# Shaping a minibinder for a Burkholderia nucleotidyl transferase domain

The target, a polymerase nucleotidyl transferase domain-containing protein from Burkholderia: MSQSNTQRSTIIDVRLFGSAARGDFDKSSDIDVLVISNKGKPNTKSLEQFLAEQFKGTVDISIYSIKRLKSMFREGHLFSWHLYCESHHLGYIGTTDIIAELGSPSPYKSASEDIAELLDLLETVRTEVQDSNNLTFEAGLIYVCLRNIALSASWCTGNGIKFGRNSPFEITTGNLSFPISRADYDVLVACRHASTRGTIATVPSREWVMEQANASHQWASDVNKWILECRKCQPSAGFATA

The starting 65-residue minibinder: SKPLKDMNKEELQAELAIVRQQLADLEDIMGDVEDGPGHEIVEYENLKYKINRILDYLAAIAAAE

In silico complex, binder last:
């Protein structure tokens, strides 16, 4: 009998990642699971039962094809580094540790470009806050910019890549101090979760959001400058010493 | 090309459909992984801003009618 092998979507690997994999899981954390498929979206009913037996709490399943995963590894994409550094193969029946087979991603090469794009997004937030009808959305975007700038900058510090929500507090960029208090940062995070997950958060005042946006933009500009100088201090790293 | 502020109702509705398709295509690429690495999230949020701006202009046109 002919098999429809080219048409069947199957699970190659199942990985735990994010805060549960790092061990900095808290009450607000989801359990992040990545399914790697041969193609498309495989049936996950049996997997969902397996995960429910393993974990208490909300399990967040994302599905990537092996083709997409390999492309991200070749690009040196930060998510591929996240998986390589911090993910765990869960041992679901019939699966393999595909990250062990792929090995290390290529180097991440776009830190300055990604930080510049995030700085531009943060400037957009600054201009939109003046007239925004959705200050919770704007506040949440400040968090997105800050966390992702810190993630990209951590590649350049050489002190470990900081993938977590708290990365702005964990990186060291010369003498730069992160200007947002823990309490204010937690409000920005809560605003993001309200915008994306439907949780309840107090709507921040326009004046407060503008204050956070301005402080964040100044820090982001300083990080951007620091990164560019760091790159200049490494012109011989990898190509000039032959 | 043409600034959104200069578009009429039909042009804004056409642009909205284009941007919504772009957002849907990007969502398929991103999957459901929240707070993903920078490049894809910046494009995603910029598309959402553009949608919101188009809707604001359309609301202003409706209010003037």

The binder has two helices joined by a loop. The loop lies against target Tyr64, Phe79 and Arg147, while the second helix follows target Leu121, Phe137 and Leu141, a nonpolar surface bordered by Glu128 and Arg192. However plausible they look, all structures and binding effects here are predicted, not measured. Each variant alters the baseline, the best binder so far, and is compared with it.

## The loop and its neighbouring helix

What does changing proline 37 to threonine do? The variant comes out far ahead in the prediction and becomes the baseline. Pro37 rests against target Leu78 and Phe79, whereas Thr37 meets target His77. Binder Glu34 loses its salt bridge to target Arg197, but backbone hydrogen bonds form with target Arg147 and Asp114. Removing the rigid ring may let this version of the loop settle better.

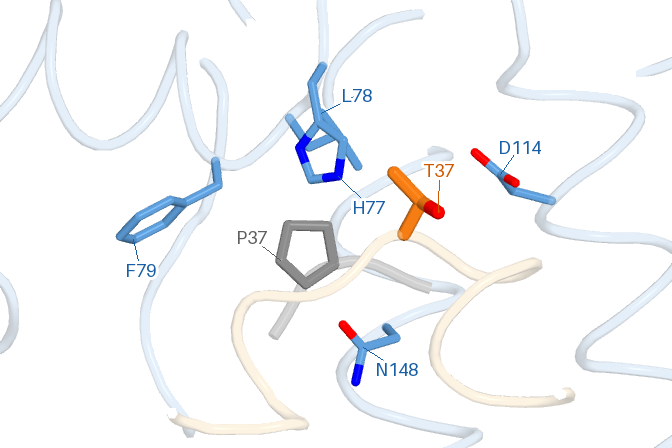
Proline 37 to threonine, with the old side chain gray, the new one orange, and target residues including His77, Leu78 and Phe79 blue. The close-ups each come from a single predicted structure, whose polar contacts are dashed; a bond that most other predictions lack is treated as absent in the text.

How does glutamate 34 to aspartate fare? It is predicted to be advantageous and is carried forward. The backbone still bonds to target Arg147, and Asp34 adds a salt bridge to target Arg192, probably because the shorter side chain places its charge better.

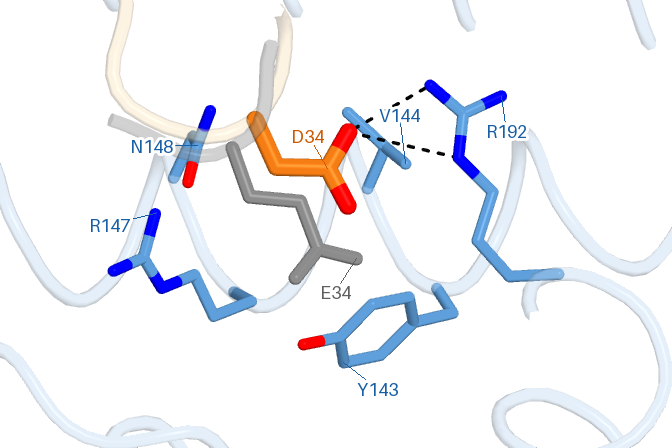
Glutamate 34 to aspartate, near target Arg147 and Arg192.

What about combining aspartate 34 to glycine, isoleucine 41 to alanine, glutamate 45 to aspartate and aspartate 56 to glycine? This set falls far behind in the prediction. No reliable bound arrangement emerges, so its contacts are unknown. It removes or shortens both acids that pair with target Arg192 and trims the side chain against target Leu118 and Val144, but no single replacement can be blamed.

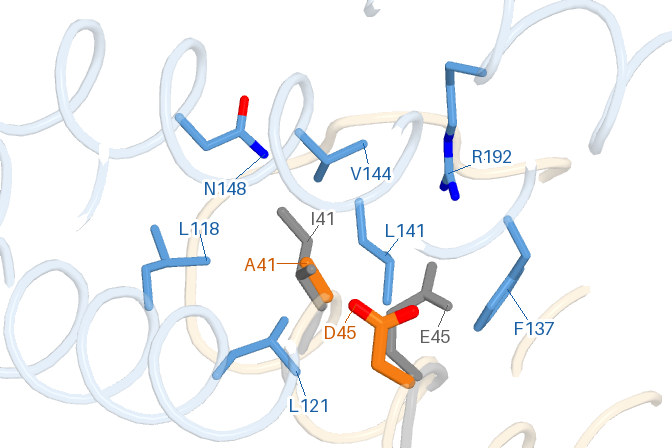
Glutamate 45 to aspartate and isoleucine 41 to alanine, laid onto the baseline pose near target Val144 and Arg192.

And isoleucine 41 to valine, glutamate 45 to methionine and aspartate 56 to phenylalanine? Together they are predicted to be very damaging. Met45 still touches target Leu121 and Leu141 but has no charge for target Arg192. Val41 no longer reaches target Val144 or Asn148, and Phe56 finds no lasting partner. The missing salt bridge is one plausible cause.

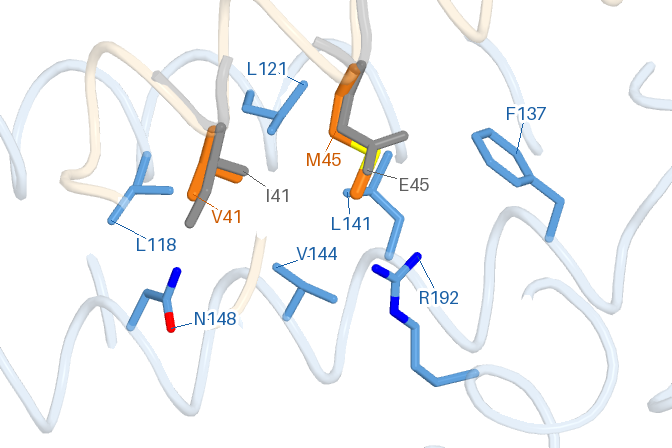
Glutamate 45 to methionine and isoleucine 41 to valine, near target Leu118, Leu141 and Arg192.

What follows from changing threonine 37 to proline again? The prediction puts it far behind. Pro37 only grazes target His77 and Asn148, while binder Asp35 leaves target Phe79 and binder His39 loses its hydrogen bond to target Glu117. This position seems to influence how its neighbours sit.

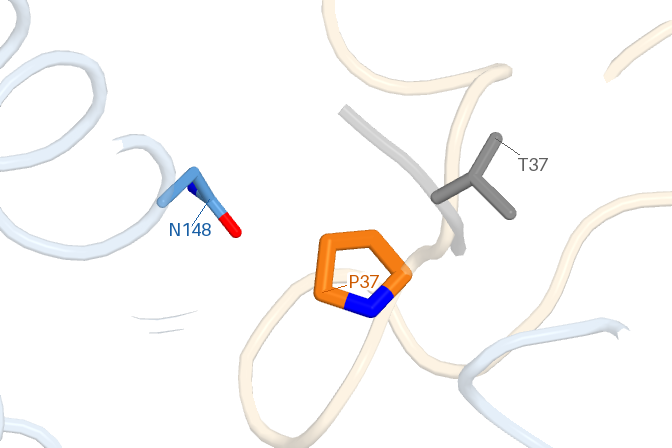
Threonine 37 to proline near target Asn148, with the old binder laid onto the new pose.

Does aspartate 35 to asparagine matter? It is predicted to be tolerated, and the baseline stays. Both residues lie against target Phe79, suggesting that the charge is dispensable, although backbone bonds to target Arg147 and Asp114 are lost nearby.

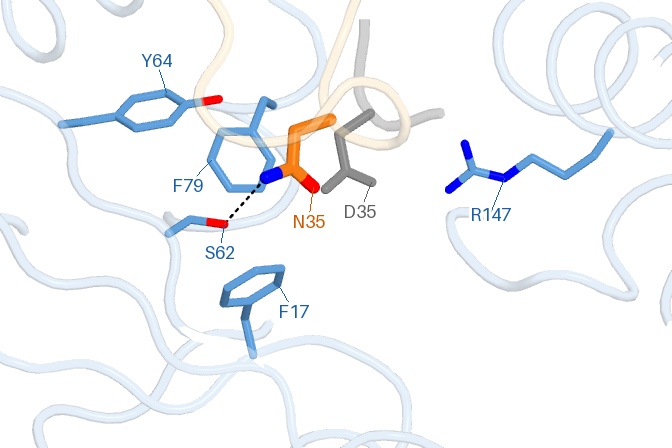
Aspartate 35 to asparagine, near target Tyr64, Phe79 and Arg147.

## Along the second helix

How does arginine 53 to tyrosine compare? It comes out about level in the prediction and is not kept. The salt bridge with target Glu128 gives way to a hydrogen bond and close contact with the same residue, apparently an even trade.

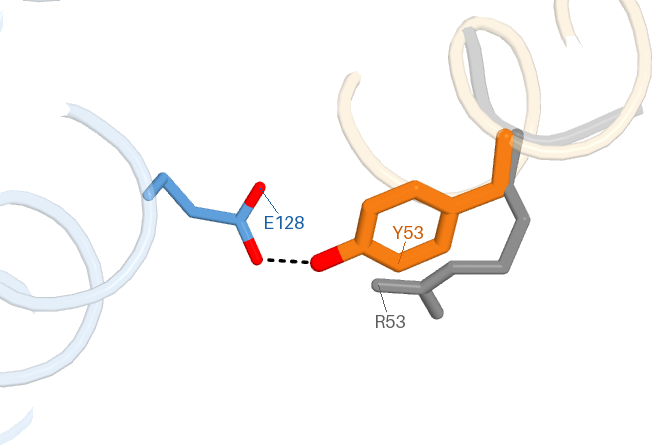
Arginine 53 to tyrosine, beside target Glu128.

What happens with glutamate 40 to tyrosine? The predicted damage is large. Tyr40 still touches target His77, but without glutamate's hydrogen bond. The binder shifts, loses bonds to target Asp114 and Glu117, and brings its own Asp32 near the like charge of target Asp32. The ring may be too bulky for the earlier arrangement.

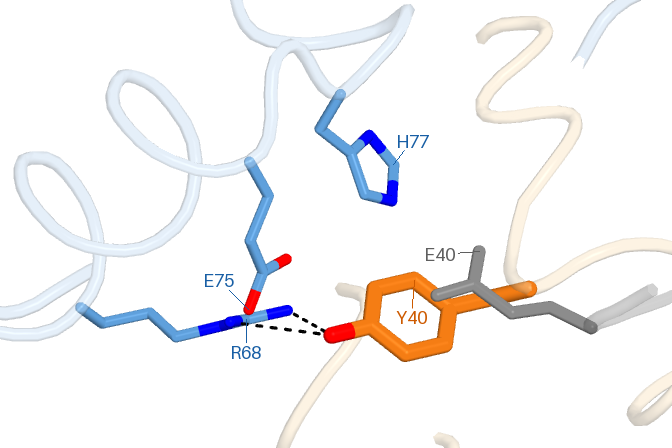
Glutamate 40 to tyrosine, near target Arg68, Glu75 and His77.

What of aspartate 35 to asparagine, threonine 37 to proline, glycine 38 to alanine and tyrosine 49 to isoleucine? The combination comes out ahead in the prediction, and all four enter the baseline. Ala38 trades a backbone bond to target Asp114 for close contact with that residue and target Leu118. Ile49 lacks tyrosine's hydrogen bond to target Glu138 but stays against nonpolar target Phe137 and Leu141. Binder Asp32 gains a hydrogen bond to target Ser62. Since proline alone fares poorly, the other replacements presumably accommodate or offset it.

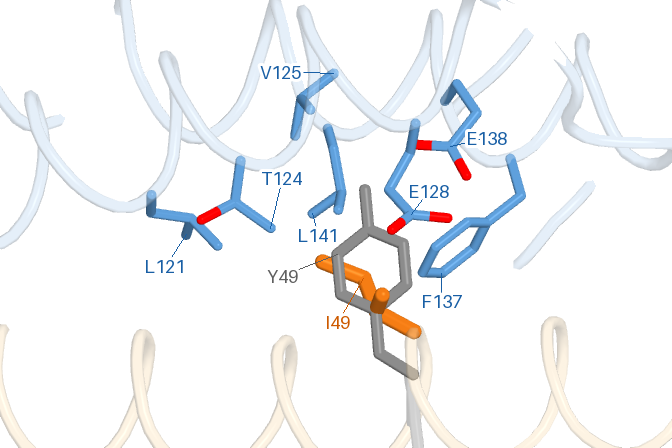
Tyrosine 49 to isoleucine, near target Glu128, Phe137, Glu138 and Leu141.

## The loop and the middle of the helical face

What effect does glycine 36 to serine have? The prediction hardly moves, so the baseline stands. Ser36 gives up the backbone bond to target His77 and merely brushes target Tyr64 and Arg68, while binder Asp32 leaves target Ser62. The contacts do not explain why this costs so little.

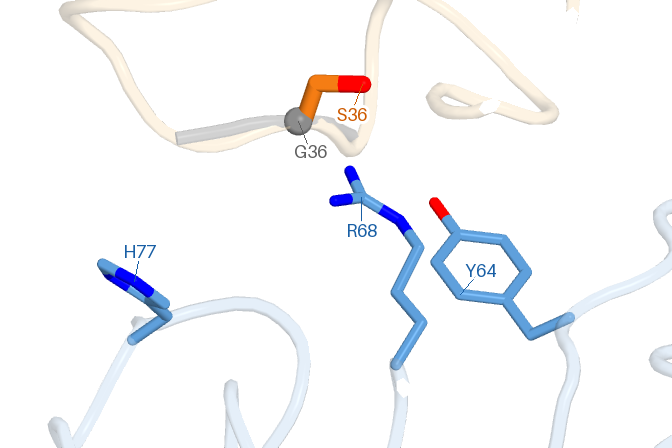
Glycine 36 to serine, near target Tyr64, Arg68 and His77.

How do isoleucine 29 to leucine, valine 33 to isoleucine, glutamate 45 to isoleucine and aspartate 56 to alanine fare together? They are predicted to be strongly damaging. Like methionine, Ile45 keeps the leucine contacts but cannot form the salt bridge to target Arg192. Ala56 loses the hydrogen bonds that aspartate now makes to target Asn133. These polar losses may outweigh the added contact between binder Leu29 and target Arg68.

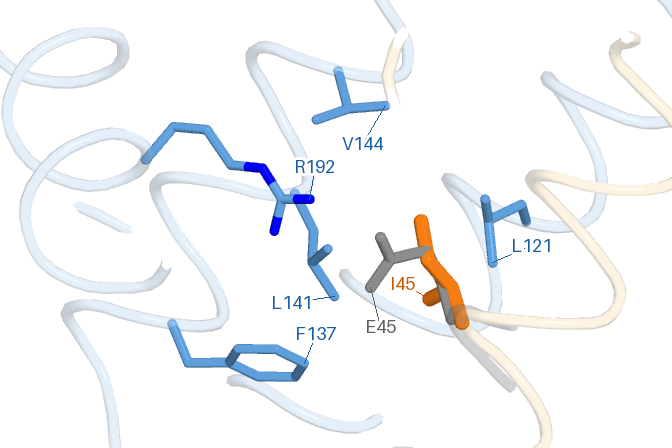
Glutamate 45 to isoleucine, near target Leu121, Leu141 and Arg192.

Does asparagine 46 to histidine make a difference? It is predicted to be neutral and is left out. The ring makes fuller contact with target Leu121 and Thr124, but binder Val42 loses target Leu118, perhaps cancelling the gain.

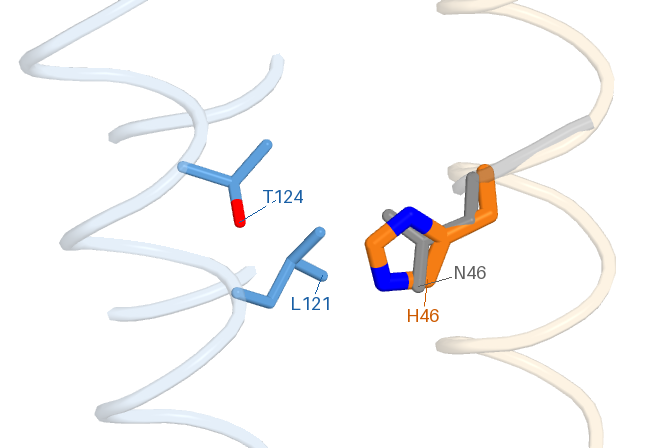
Asparagine 46 to histidine, beside target Leu121 and Thr124.

What comes of aspartate 32 to asparagine, glycine 36 to serine, glutamate 45 to aspartate and asparagine 46 to lysine? The set is tolerated in the prediction, without displacing the baseline. Asn32 bonds to target Asp60 instead of Ser62, and Lys46 pairs with target Asp120. Asp45 loses target Leu121 yet keeps the salt bridge to target Arg192, suggesting that charge matters more here than length.

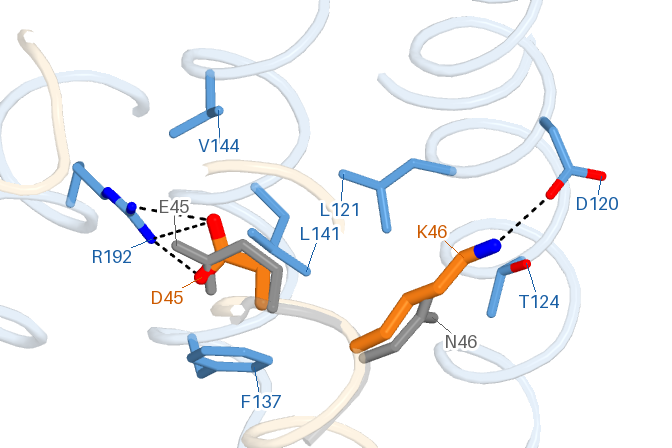
Glutamate 45 to aspartate and asparagine 46 to lysine, near target Asp120, Leu141 and Arg192.

## The loop's end and the flanking helices

What does proline 37 to tyrosine bring? It comes out far behind in the prediction. Tyr37 reaches beyond target His77 to Leu78, Phe79 and Leu151, and bonds to target His82. However, binder Ala38 loses target Leu118, and binder Asp32 loses its bond to target Ser62. Making room for the ring may unsettle its surroundings despite the added contacts.

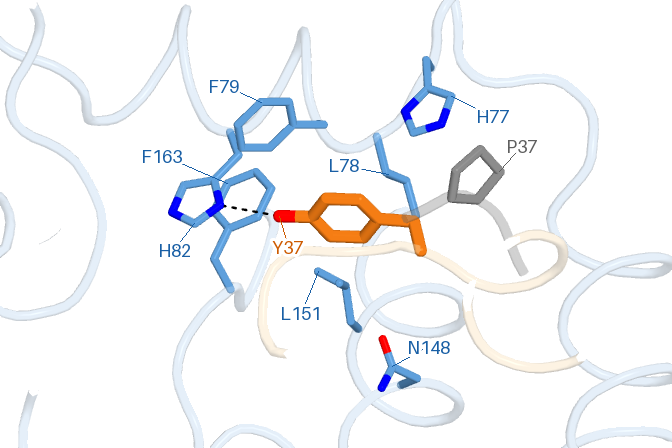
Proline 37 to tyrosine, among target His77, Leu78, Phe79, His82 and Leu151.

And aspartate 28 to glutamate? Predicted binding is essentially unchanged, and aspartate stays. Neither side chain at this first-helix position makes lasting contact with the target.

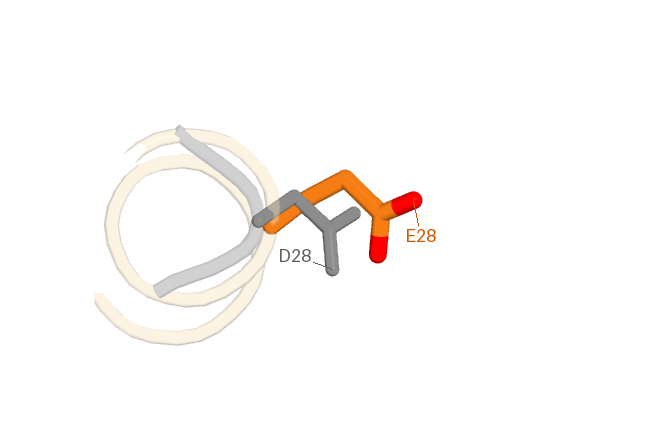
Aspartate 28 to glutamate, with no target residue close enough to draw.

Where do proline 37 to asparagine, alanine 38 to leucine, isoleucine 41 to valine and asparagine 52 to methionine lead? The variant lands behind the baseline in the prediction. Asn37 adds a hydrogen bond to target His77, and Met52 sits more fully against target Asn134 and Phe137. Leu38 exchanges target Leu118 for Leu78 and Asn148, and binder Met30 loses its backbone bond to target Arg68. These mixed changes single out no cause.

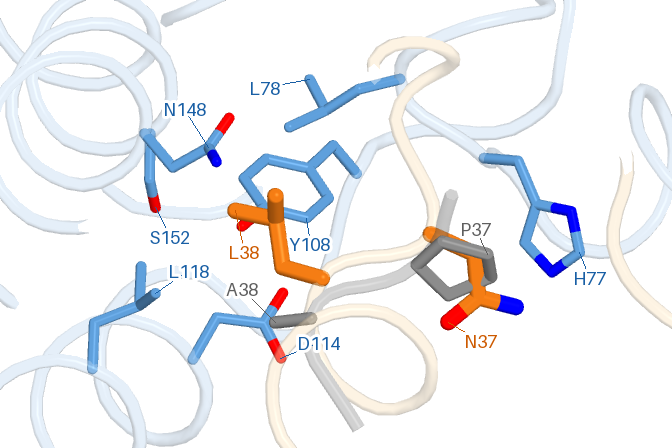
Alanine 38 to leucine and proline 37 to asparagine, near target His77, Leu78, Asp114 and Asn148.

How about leucine 23 to valine, glycine 36 to serine and asparagine 46 to threonine? The trio is predicted to be advantageous and is kept. Val23 has no stable target partner, Thr46 only skims target Leu121, and Ser36 here retains the backbone bond to target His77. Binder Asp34 and His39 gain backbone bonds to target Asn148 and Glu117, respectively, and binder Ile41 settles against target Val144, though contact with target Ser62 disappears. The benefit may be indirect and cannot be assigned to one replacement.

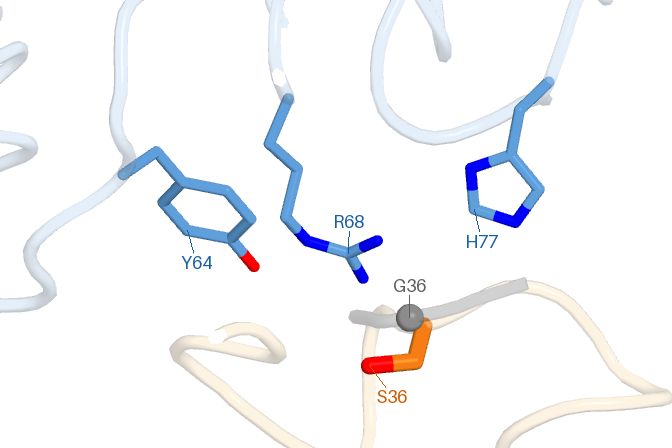
Glycine 36 to serine, alongside target Tyr64, Arg68 and His77.

## The whole interface

The best design overall, far ahead of the start in the prediction and with a confidently modelled interface: SKPLKDMNKEELQAELAIVRQQVADLEDIMGDVDNSPAHEIVEYETLKIKINRILDYLAAIAAAE

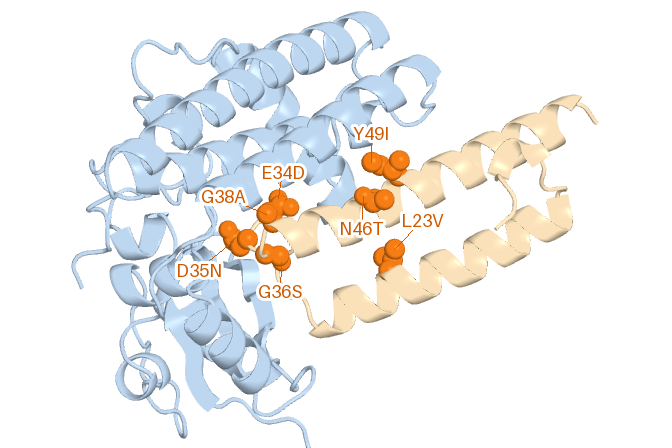
The final complex, with the target pale blue, the binder pale orange and side chains that differ from the start as orange spheres.

The predictions favor acids facing target Arg192: aspartate at binder position 34 and glutamate at 45, where aspartate is tolerated in one combination. Along the second helix, the best design sets nonpolar Ala38, Ile41, Val42 and Ile49 against target Leu118, Val144, Leu121 and Phe137, respectively. Its Arg53 and Asp56 supply polar partners for target Glu128 and Asn133.

Backbone hydrogen bonds to target Tyr64, Arg68, His77 and Arg147 hold the loop, whose preferences depend on context. Threonine beats proline at binder position 37 as a lone replacement, yet proline serves alongside Asn35, Ala38 and Ile49. Binder positions 28, 35, 46 and 53 accept the alternatives tried. The predictions disfavor tyrosine at 37 or 40, and combinations that strip the negative charge from 45.